Q: What surface of the target does this nanobody cover?

A: The target is a DUF362 domain-containing protein from a termite gut metagenome, possibly just one domain of it. The nanobody covers a patch made mostly of loops, with some helical residues and a little strand. All structures and binding effects here are computed, not measured.

Q: These are the sequences, each numbered sequentially rather than by an antibody scheme.

Target: MIPAHLESYYRPVTLRHGKSLKETKIHEAILDADVWINVPVLKHHGGANLSISMKNLMGIVWNRRYFHSHDLQQCIADICTLEKKPMLNVVDAYRLMKTNGPQGRTVADVVNTKAQFISQDIVAVDTAAAKFFNQVREMPLEIVGHLANGQALNLGTMNLDKLNVQRIRV

Starting nanobody: DVQLQASGGGSVQAGGSLRLSCVASQNVFRLGIKGWYRQVPGSQRERVALISGGKILYAGSVEGRFTISRDNAKNSIYLQMNNLKPEDSAVYYCRARNDDDYWGQGTQVTVSS

Backbone model:
Amino acid sequence: MIPAHLESYYRPVTLRHGKSLKETKIHEAILDADVWINVPVLKHHGGANLSISMKNLMGIVWNRRYFHSHDLQQCIADICTLEKKPMLNVVDAYRLMKTNGPQGRTVADVVNTKAQFISQDIVAVDTAAAKFFNQVREMPLEIVGHLANGQALNLGTMNLDKLNVQRIRV
Amino acid sequence: DVQLQASGGGSVQAGGSLRLSCVASQNVFRLGIKGWYRQVPGSQRERVALISGGKILYAGSVEGRFTISRDNAKNSIYLQMNNLKPEDSAVYYCRARNDDDYWGQGTQVTVSS
């Protein structure tokens, strides 16, 4: 277990292709890893609209507050330009929150969707997961702005029709 | 309980303008989805304009004519509607959705040719 709360474990990195986030500090465990598998849980996020593979990379950054005070959707895409890349993105969509209950006022609905999305293409996997989420709870792809930003940075594609998509039932 | 109060509707001639306002009883417009929807009797409620996470999305039929804005200090969102057309006639509803889903009571917009 490597501590995540001490700045000394984070190293400065230049994001040469970043538009809003051009320099950041990345946890050394990620920079030193031989294999990195990104395993996000598909969920709503008040600021980013959705938290999936791209947003999950914020977890390796020291100063996450910078994202929220500067174009959050662009910063999420920018962190994905990190030269060290996850080998694979595995999105856990087994349970989705149809609504987040108010603080003590309503009951949160959980839907057992029993789904998983897997790809090396971080934009494509998140696009698939976002379309799936939108079937359960309104979330237009256009408002999940880091998807289009990631495509514009050549991180992957939102055009799933041009991919060889395999659907596996278990 | 959170209440959203929509206002600013009315009757105008085609080409006219209206400004809708929605005031919330609590700070519910800071995060999540907030915006305007409209409904013609007998049809489903349709999205007009949204703000979420610093992004703004307009329906294609209103882009360039409508402008959504937010004033967090007043717990308010607005819809400036310019160059109105008869097909813009509807009841307009404001919405705030993050953890909970809140809707205003609606305000009627009627555009005559």
């Amino acid at each position: 277990m490597i501590p995540a709360h001490l700045e000394s474990y984070y190293r400065p990195v230049t994001l040469r292709h970043g538009k809003s986030l051009k320099e950041t500090k990345i946890h050394e465990a990620i920079l030193d890893a031989d294999v990195w598998i990104n395993v996000p849980v598909l969920k709503h996020h008040g600021g980013a609209n959705l938290s999936i593979s791209m947003k999950n990379l914020m977890g390796i950054v020291w100063n996450r507050r910078y994202f929220h005070s500067h174009d959050l959707q662009q910063c999420i895409a920018d962190i994905c330009t990190l030269e060290k890349k996850p080998m694979l993105n595995v999105v856990d969509a087994y349970r989705l929150m149809k609504t987040n209950g108010p603080q003590g006022r309503t009951v949160a609905d959980v839907v057992n969707t029993k789904a998983q999305f897997i790809s090396q293409d971080i934009v494509a996997v998140d696009t698939a997961a976002a379309k799936f989420f939108n079937q359960v709870r309104e979330m237009p792809l256009e408002i999940v702005g880091h998807l289009a930003n990631g495509q514009a940075l050549n991180l992957g594609t939102m055009n799933l029709d041009k991919l060889n998509v395999q659907r596996i039932r278990v | 309980d959170v209440q959203l109060q929509a206002s600013g509707g009315g009757s105008v001639q085609a080409g006219g303008s209206l400004r809708l306002s929605c005031v919330a009883s609590q700070n519910v417009f800071r995060l999540g989805i907030k915006g305007w929807y409209r409904q013609v009797p007998g049809s489903q409620r349709e999205r007009v304009a949204l703000i979420s996470g610093g992004k703004i999305l307009y329906a294609g039929s209103v882009e360039g004519r409508f402008t959504i804005s937010r004033d967090n200090a007043k717990n308010s969102i607005y819809l400036q509607m310019n160059n109105l057309k008869p097909e813009d006639s509807a009841v307009y509803y404001c919405r705030a959705r993050n953890d909970d889903d809140y809707w205003g009571q609606g305000t009627q917009v009627t555009v005559s040719s």

Each round mutates the parent, the best nanobody so far. Is S52Y likely to gain or lose predicted affinity?

A: It is predicted to lose affinity. Ser52 in CDR2 hydrogen-bonds to the target's Asn49, and with tyrosine there no reliable complex emerges. The ring is probably too large to put its hydroxyl in the same place.

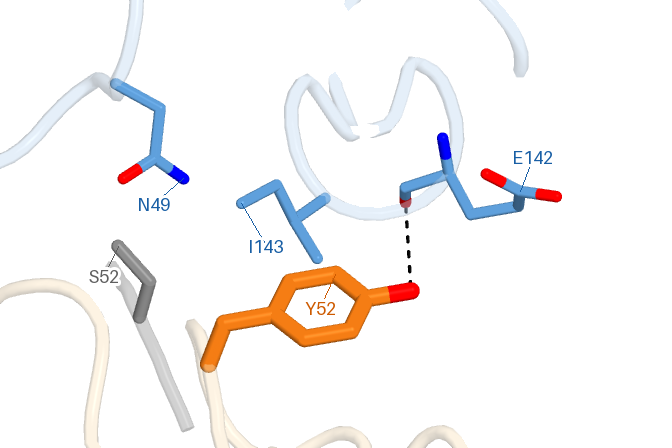
S52Y near the target's Asn49, Glu142 and Ile143, with the old side chain gray, the new one orange and target residues blue. Throughout, dashed lines are the polar contacts of just the one model drawn; the text goes by what most predictions agree on, which may be fewer bonds.

Q: Can G32A+S52Q+L57N+D99E be regarded as beneficial?

A: No, it is predicted to be detrimental. Besides replacing Ser52, it puts a polar amide where CDR2's Leu57 lies against the target's Pro140, Glu142 and Ile143. Gly32 in CDR1 grazes the target's Gly46, and Asp99 in CDR3 rests on its Asn100. The variant has no dependable placement, and no single mutation can be blamed.

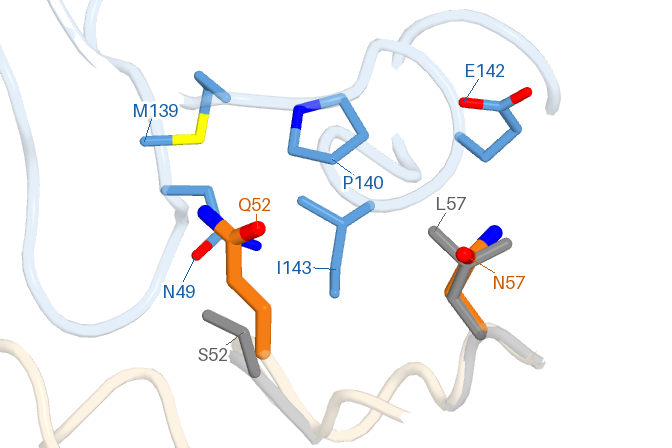
S52Q and L57N overlaid on the parent's pose, near the target's Asn49, Pro140 and Ile143.

Q: After K55G+L57F+R95S+D100L, how well is the nanobody expected to bind?

A: Probably less well, and its position becomes uncertain. Serine cannot replace the salt bridge from CDR3's Arg95 to the target's Glu138. Also at stake are Leu57's packing, Lys55's contact with the target's Gln73 and Ile143, and Asp100's with its Pro102.

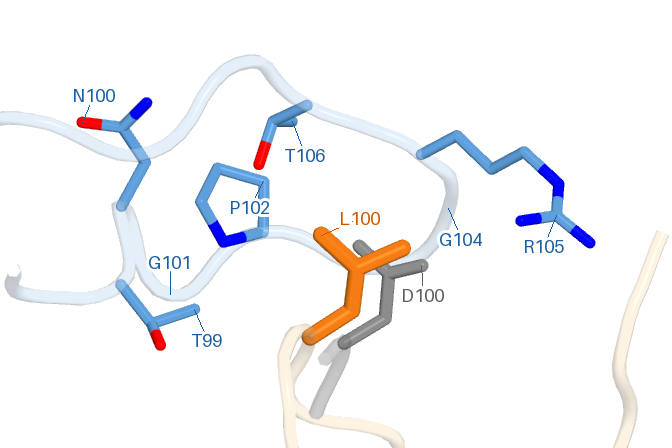
D100L beside the target's loop from Thr99 to Pro102.

Q: What does G53L do to binding?

A: Predicted binding is reduced, with no convincing pose. Gly53 in CDR2 lightly touches the target's Gly47 and Asn49. Leucine may not fit there, or the loop may need glycine's backbone freedom.

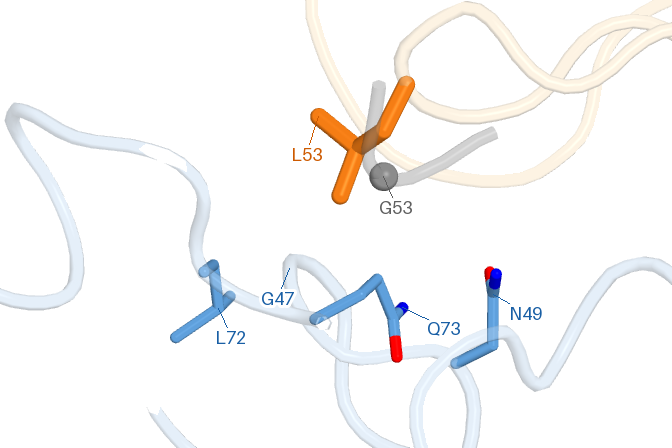
G53L near the target's Gly47, Asn49, Leu72 and Gln73.

Q: Is I33T+L50S predicted to raise or lower affinity?

A: It is predicted to lower it. In the parent, CDR1's Ile33 brushes the target's Glu138 and CDR2's Leu50 sits against its Ile143. Two smaller, polar side chains plausibly offer too little hydrophobic surface, and the variant is not reliably placed.

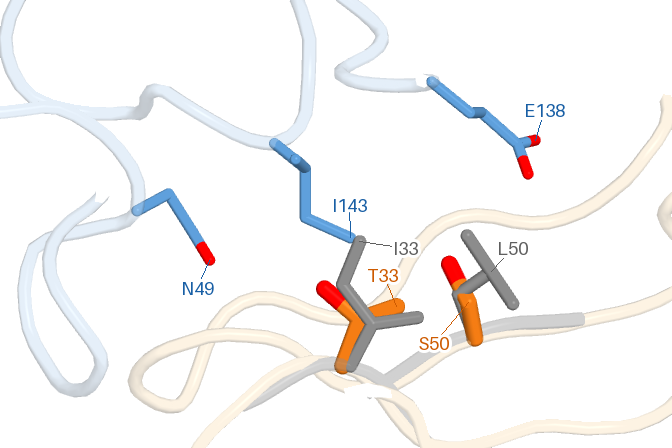
I33T and L50S overlaid on the parent's pose, near the target's Asn49, Glu138 and Ile143.

Q: Does L57Y+D100T help engage the target?

A: No, it is expected to hurt. Tyrosine may be too bulky for Leu57's place on the target's Pro140 and Ile143, while threonine alters the side chain meeting its Pro102. Without a trustworthy complex, either remains suspect.

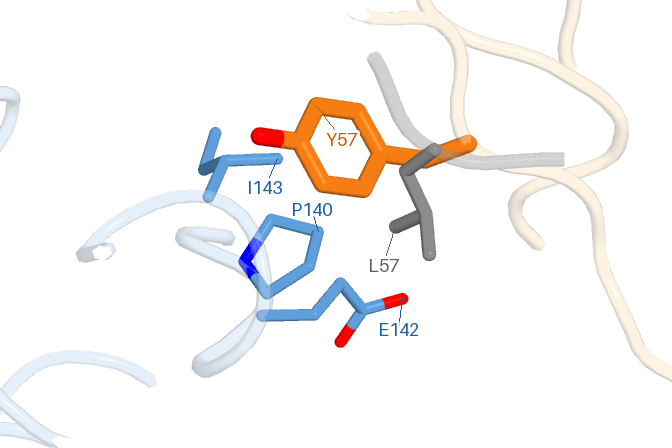
L57Y beside the target's Pro140, Glu142 and Ile143.

Q: How well is it predicted to bind after I33L+K55N+N98S+D99H?

A: Probably far better, and this becomes the parent. Leu33 settles against the target's Glu138 and Pro140, perhaps because leucine branches farther from the backbone than isoleucine. Asn55 hydrogen-bonds to the target's Gln73, where lysine only packed, and still touches Ile143.

In CDR3, the backbone hydrogen bond from position 98 moves from the target's Arg137 to its Asn100. His99 lies against the target's Thr99 and Arg105, and the unchanged Arg97 gains a bond to the backbone of its Lys98. The four mutations share the credit.

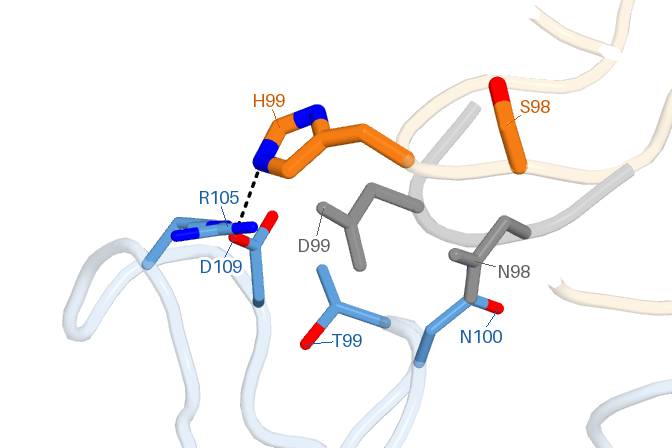
D99H and N98S near the target's Thr99, Asn100 and Arg105, with the old binder overlaid on the new pose.

Q: Summarise the consequence of S52G+L57W.

A: Predicted binding is greatly reduced, with no credible pose. Ser52 now bonds to the target's Asn49 through both side chain and backbone, and touches its Ile143. Glycine removes the hydroxyl, while tryptophan may overcrowd Leu57's site.

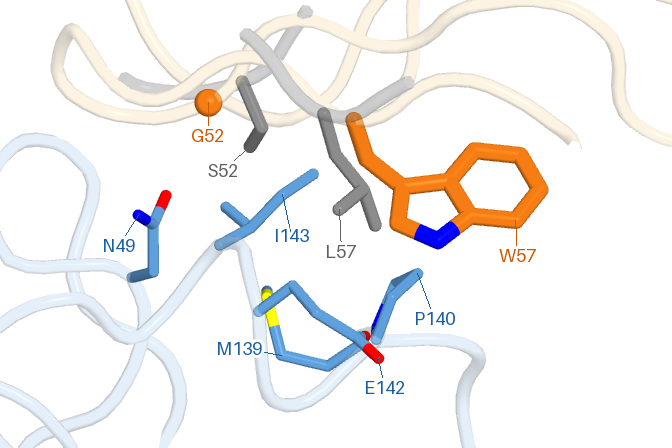
L57W and S52G near the target's Asn49, Pro140 and Ile143.

Q: Is L33N+L57I+R97H+S98A expected to gain or lose affinity?

A: It is expected to lose a great deal. Leu33's hydrophobic side chain turns polar, Leu57's changes shape, and CDR3 is altered where Arg97 and Ser98 bond to the target's Lys98 and Asn100. No secure complex is available to separate these effects.

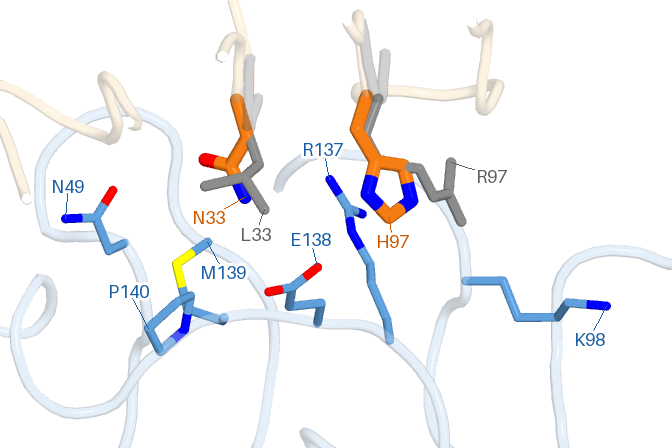
R97H and L33N overlaid on the parent's pose, near the target's Lys98, Arg137, Glu138 and Pro140.

Q: Is I56Y+L57Y beneficial?

A: No, it is predicted to be strongly detrimental, leaving the placement unresolved. Ile56 in CDR2 has no consistent target contact, so losing Leu57's fit against the target's Pro140 and Ile143 is the more obvious suspect. A change in loop shape is also possible.

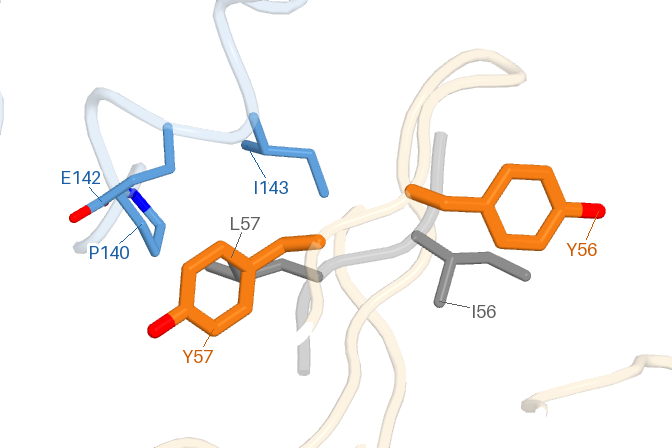
L57Y and I56Y near the target's Pro140, Glu142 and Ile143.

Q: After I51R+S98G, how good is the modelled binding?

A: It is predicted to be weaker than the parent's. In CDR2, Arg51 only skims the target's Ile143, as isoleucine did. Gly98 loses the backbone bond to the target's Asn100, possibly by loosening CDR3. The nanobody shifts: Leu33 leaves the target's Glu138 and Pro140 for Ile143, and Ser52 loses its backbone bond to Asn49. New contacts from Arg30 and Leu50 apparently do not compensate.

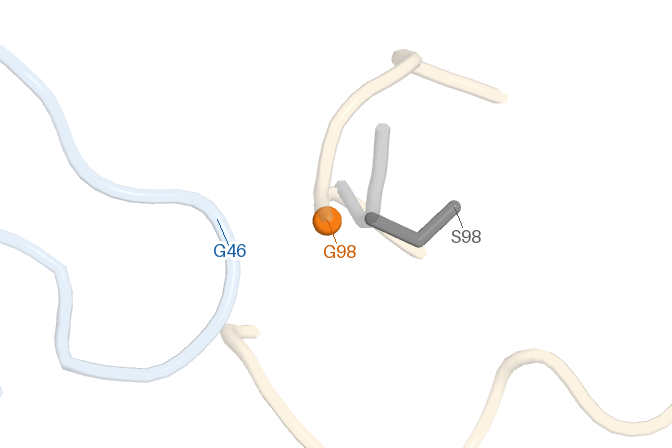
S98G near the target's Gly46, with the old binder overlaid on the new pose.

Q: What is the effect of L31A+L50D+G53I+H99R?

A: Much weaker predicted binding, with no settled pose. Aspartate at 50 brings a negative charge near the target's Glu138, and isoleucine may crowd position 53, whose backbone bonds to its Asn49. Leu31's faint contact with the target's Asn100 and His99's packing on its Thr99 and Arg105 are also exposed to change, so the cause is unclear.

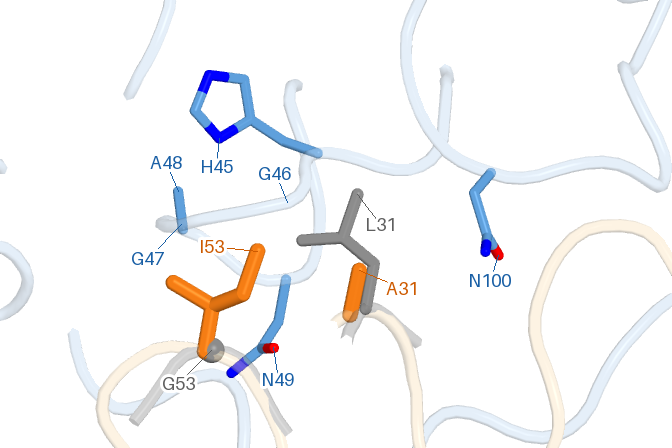
G53I and L31A overlaid on the parent's pose, near the target's Gly46, Gly47, Asn49 and Asn100.

Q: Would I51V+I56M be expected to gain or lose affinity?

A: Likely neither, and the parent stays. Val51 grazes the target's Ile143 as before, and Met56 now just reaches it. These marginal positions seem to tolerate conservative hydrophobic swaps.

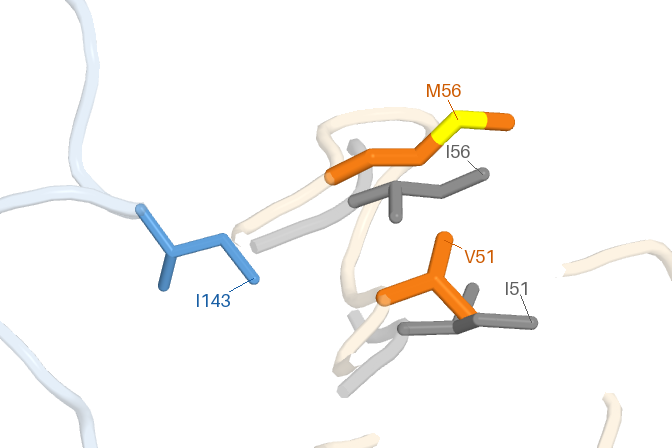
I51V and I56M beside the target's Ile143.

Q: Can R97Y+S98N be considered an advantage?

A: Yes, it is predicted to be beneficial, and both mutations carry forward. Arg97 lay against the target's Arg137, placing two positive charges together. Tyr97 keeps that packing, plausibly without the repulsion, though the bond to the target's Lys98 goes. The restored Asn98 bonds through its backbone to the target's Arg137 instead of Asn100, and Leu33 slips off Pro140. Neither mutation is tested alone.

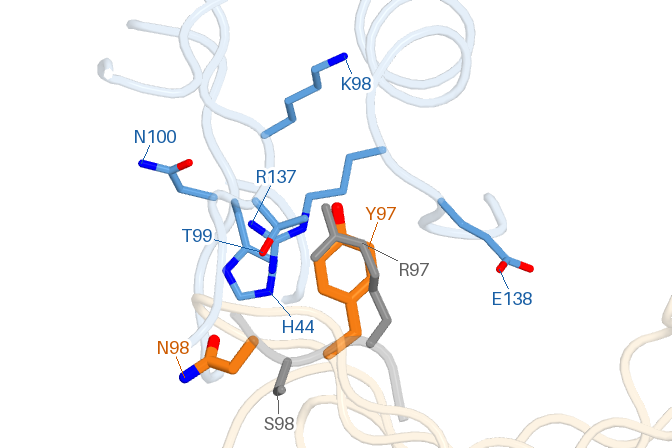
R97Y and S98N near the target's Lys98, Asn100 and Arg137.

Q: How well is the nanobody predicted to bind with G32H+N98W?

A: Probably far less well. His32 packs against the target's His44, which glycine hardly reached. But Trp98 loses the bond to the target's Arg137 and finds no stable partner, and Leu57 loses touch with its Ile143. The added bulk may disturb how the loops sit.

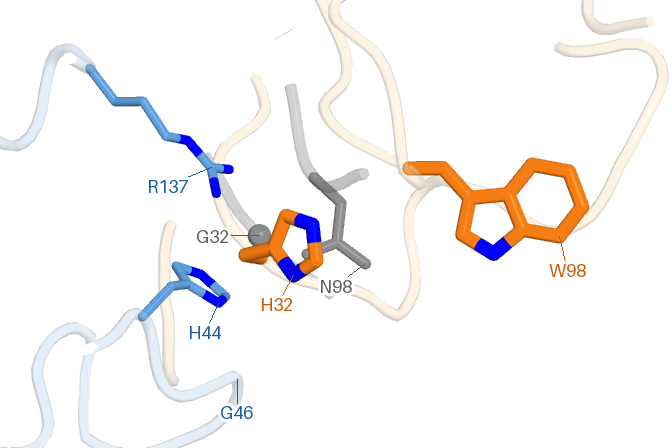
N98W and G32H near the target's His44, Gly46 and Arg137.

Q: Summarise what L33N+D100Q does.

A: Predicted binding falls sharply. Asn33 trades leucine's packing on the target's Glu138 for a hydrogen bond to its Asn49, while Gln100, like the aspartate, scarcely meets its Thr99. The pose moves, taking Leu50 and Leu57 off the target's Pro140 and breaking Gly53's bond to Asn49. Tyr97 gains two hydrogen bonds and Leu50 reaches the target's Ile143, but these seem a poor exchange.

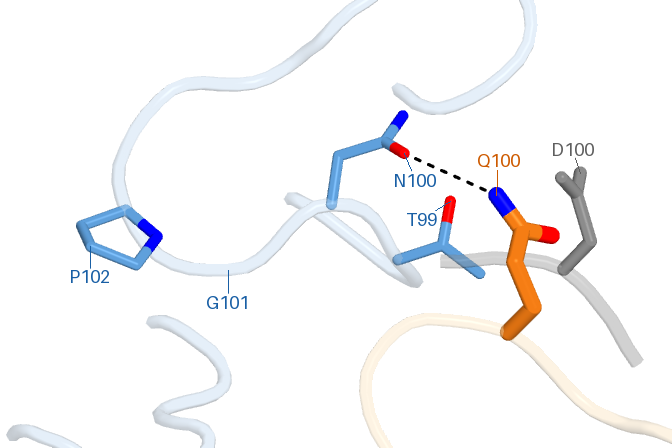
D100Q beside the target's loop from Thr99 to Pro102.

Q: Is computed affinity likely to rise or fall with L31T+L33G?

A: It is likely to fall steeply, and no reliable pose remains. Leu31 in CDR1 only brushes the target's Gly46, so removing Leu33's side chain from against its Glu138 is the likelier cause, though that is not isolated.

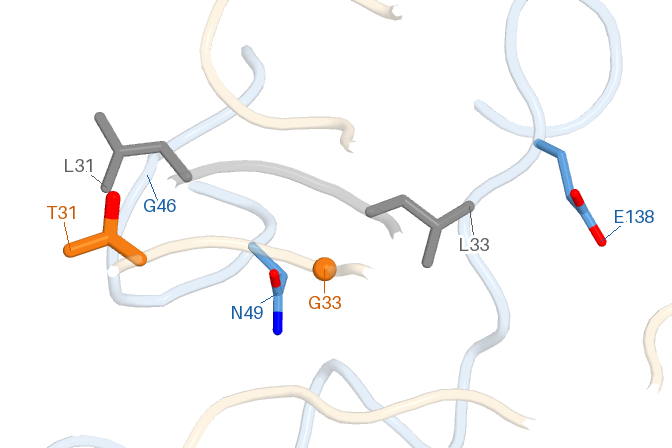
L33G and L31T near the target's Gly46, Asn49 and Glu138.

Q: Is H99D beneficial for engagement?

A: Yes, the prediction improves, and this becomes the parent. The restored Asp99 keeps histidine's backbone bond to the target's Thr99, adds a backbone-to-backbone bond with its Gly101, and packs against Gly101 and Pro102. The nanobody's Asn98 also settles onto the target's Asn100. The smaller side chain probably lets the two loops lie closer.

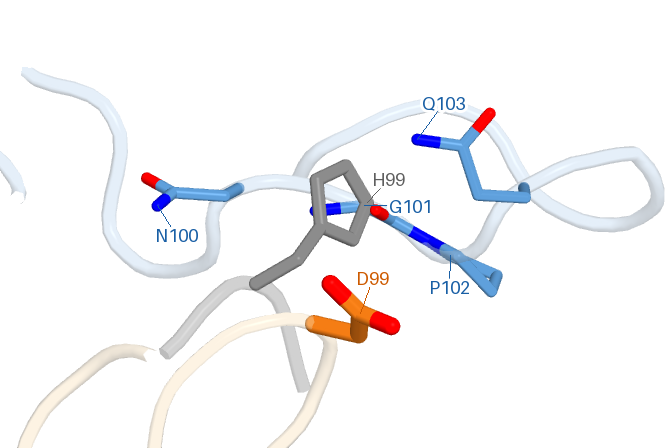
H99D beside the target's Asn100, Gly101, Pro102 and Gln103.

Q: Which design is best overall?

A: The one from that round, which differs from the start by I33L+K55N+R97Y. It is predicted to bind far better than the starting nanobody, with a confidently modelled interface.

Final nanobody: DVQLQASGGGSVQAGGSLRLSCVASQNVFRLGLKGWYRQVPGSQRERVALISGGNILYAGSVEGRFTISRDNAKNSIYLQMNNLKPEDSAVYYCRAYNDDDYWGQGTQVTVSS

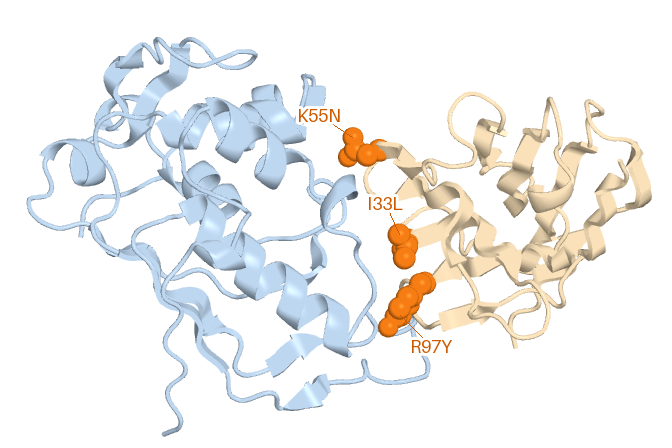
The final complex, with the target pale blue, the binder pale orange and side chains that differ from the start as orange spheres.

Q: What does this target want from a binder?

A: The predictions favor a design that surrounds the target's Glu138, with salt bridges from Arg47 and Arg95, a hydrogen bond from Tyr37 and packing from Leu33. Framework residues Tyr37 and Arg47 are never mutated, so their role rests on contacts alone.

The target's Pro140 and Ile143 suit medium-sized hydrophobic side chains, supplied by Leu50 and Leu57, with Asn55 alongside. Every variant replacing Leu57 fares worse, although each carries other mutations. The target's Asn49 appears to need small neighbours, Ser52 and Gly53, that can approach closely enough to hydrogen-bond.

In CDR3, the predictions favor neutral, aromatic Tyr97 against the target's Arg137, and compact, polar Asn98 and Asp99 along its loop from Thr99 to Pro102. They argue against bulk at the binder's positions 52, 53, 57 and 98, against small or polar residues at 33 and 50, and against giving up established packing for extra hydrogen bonds.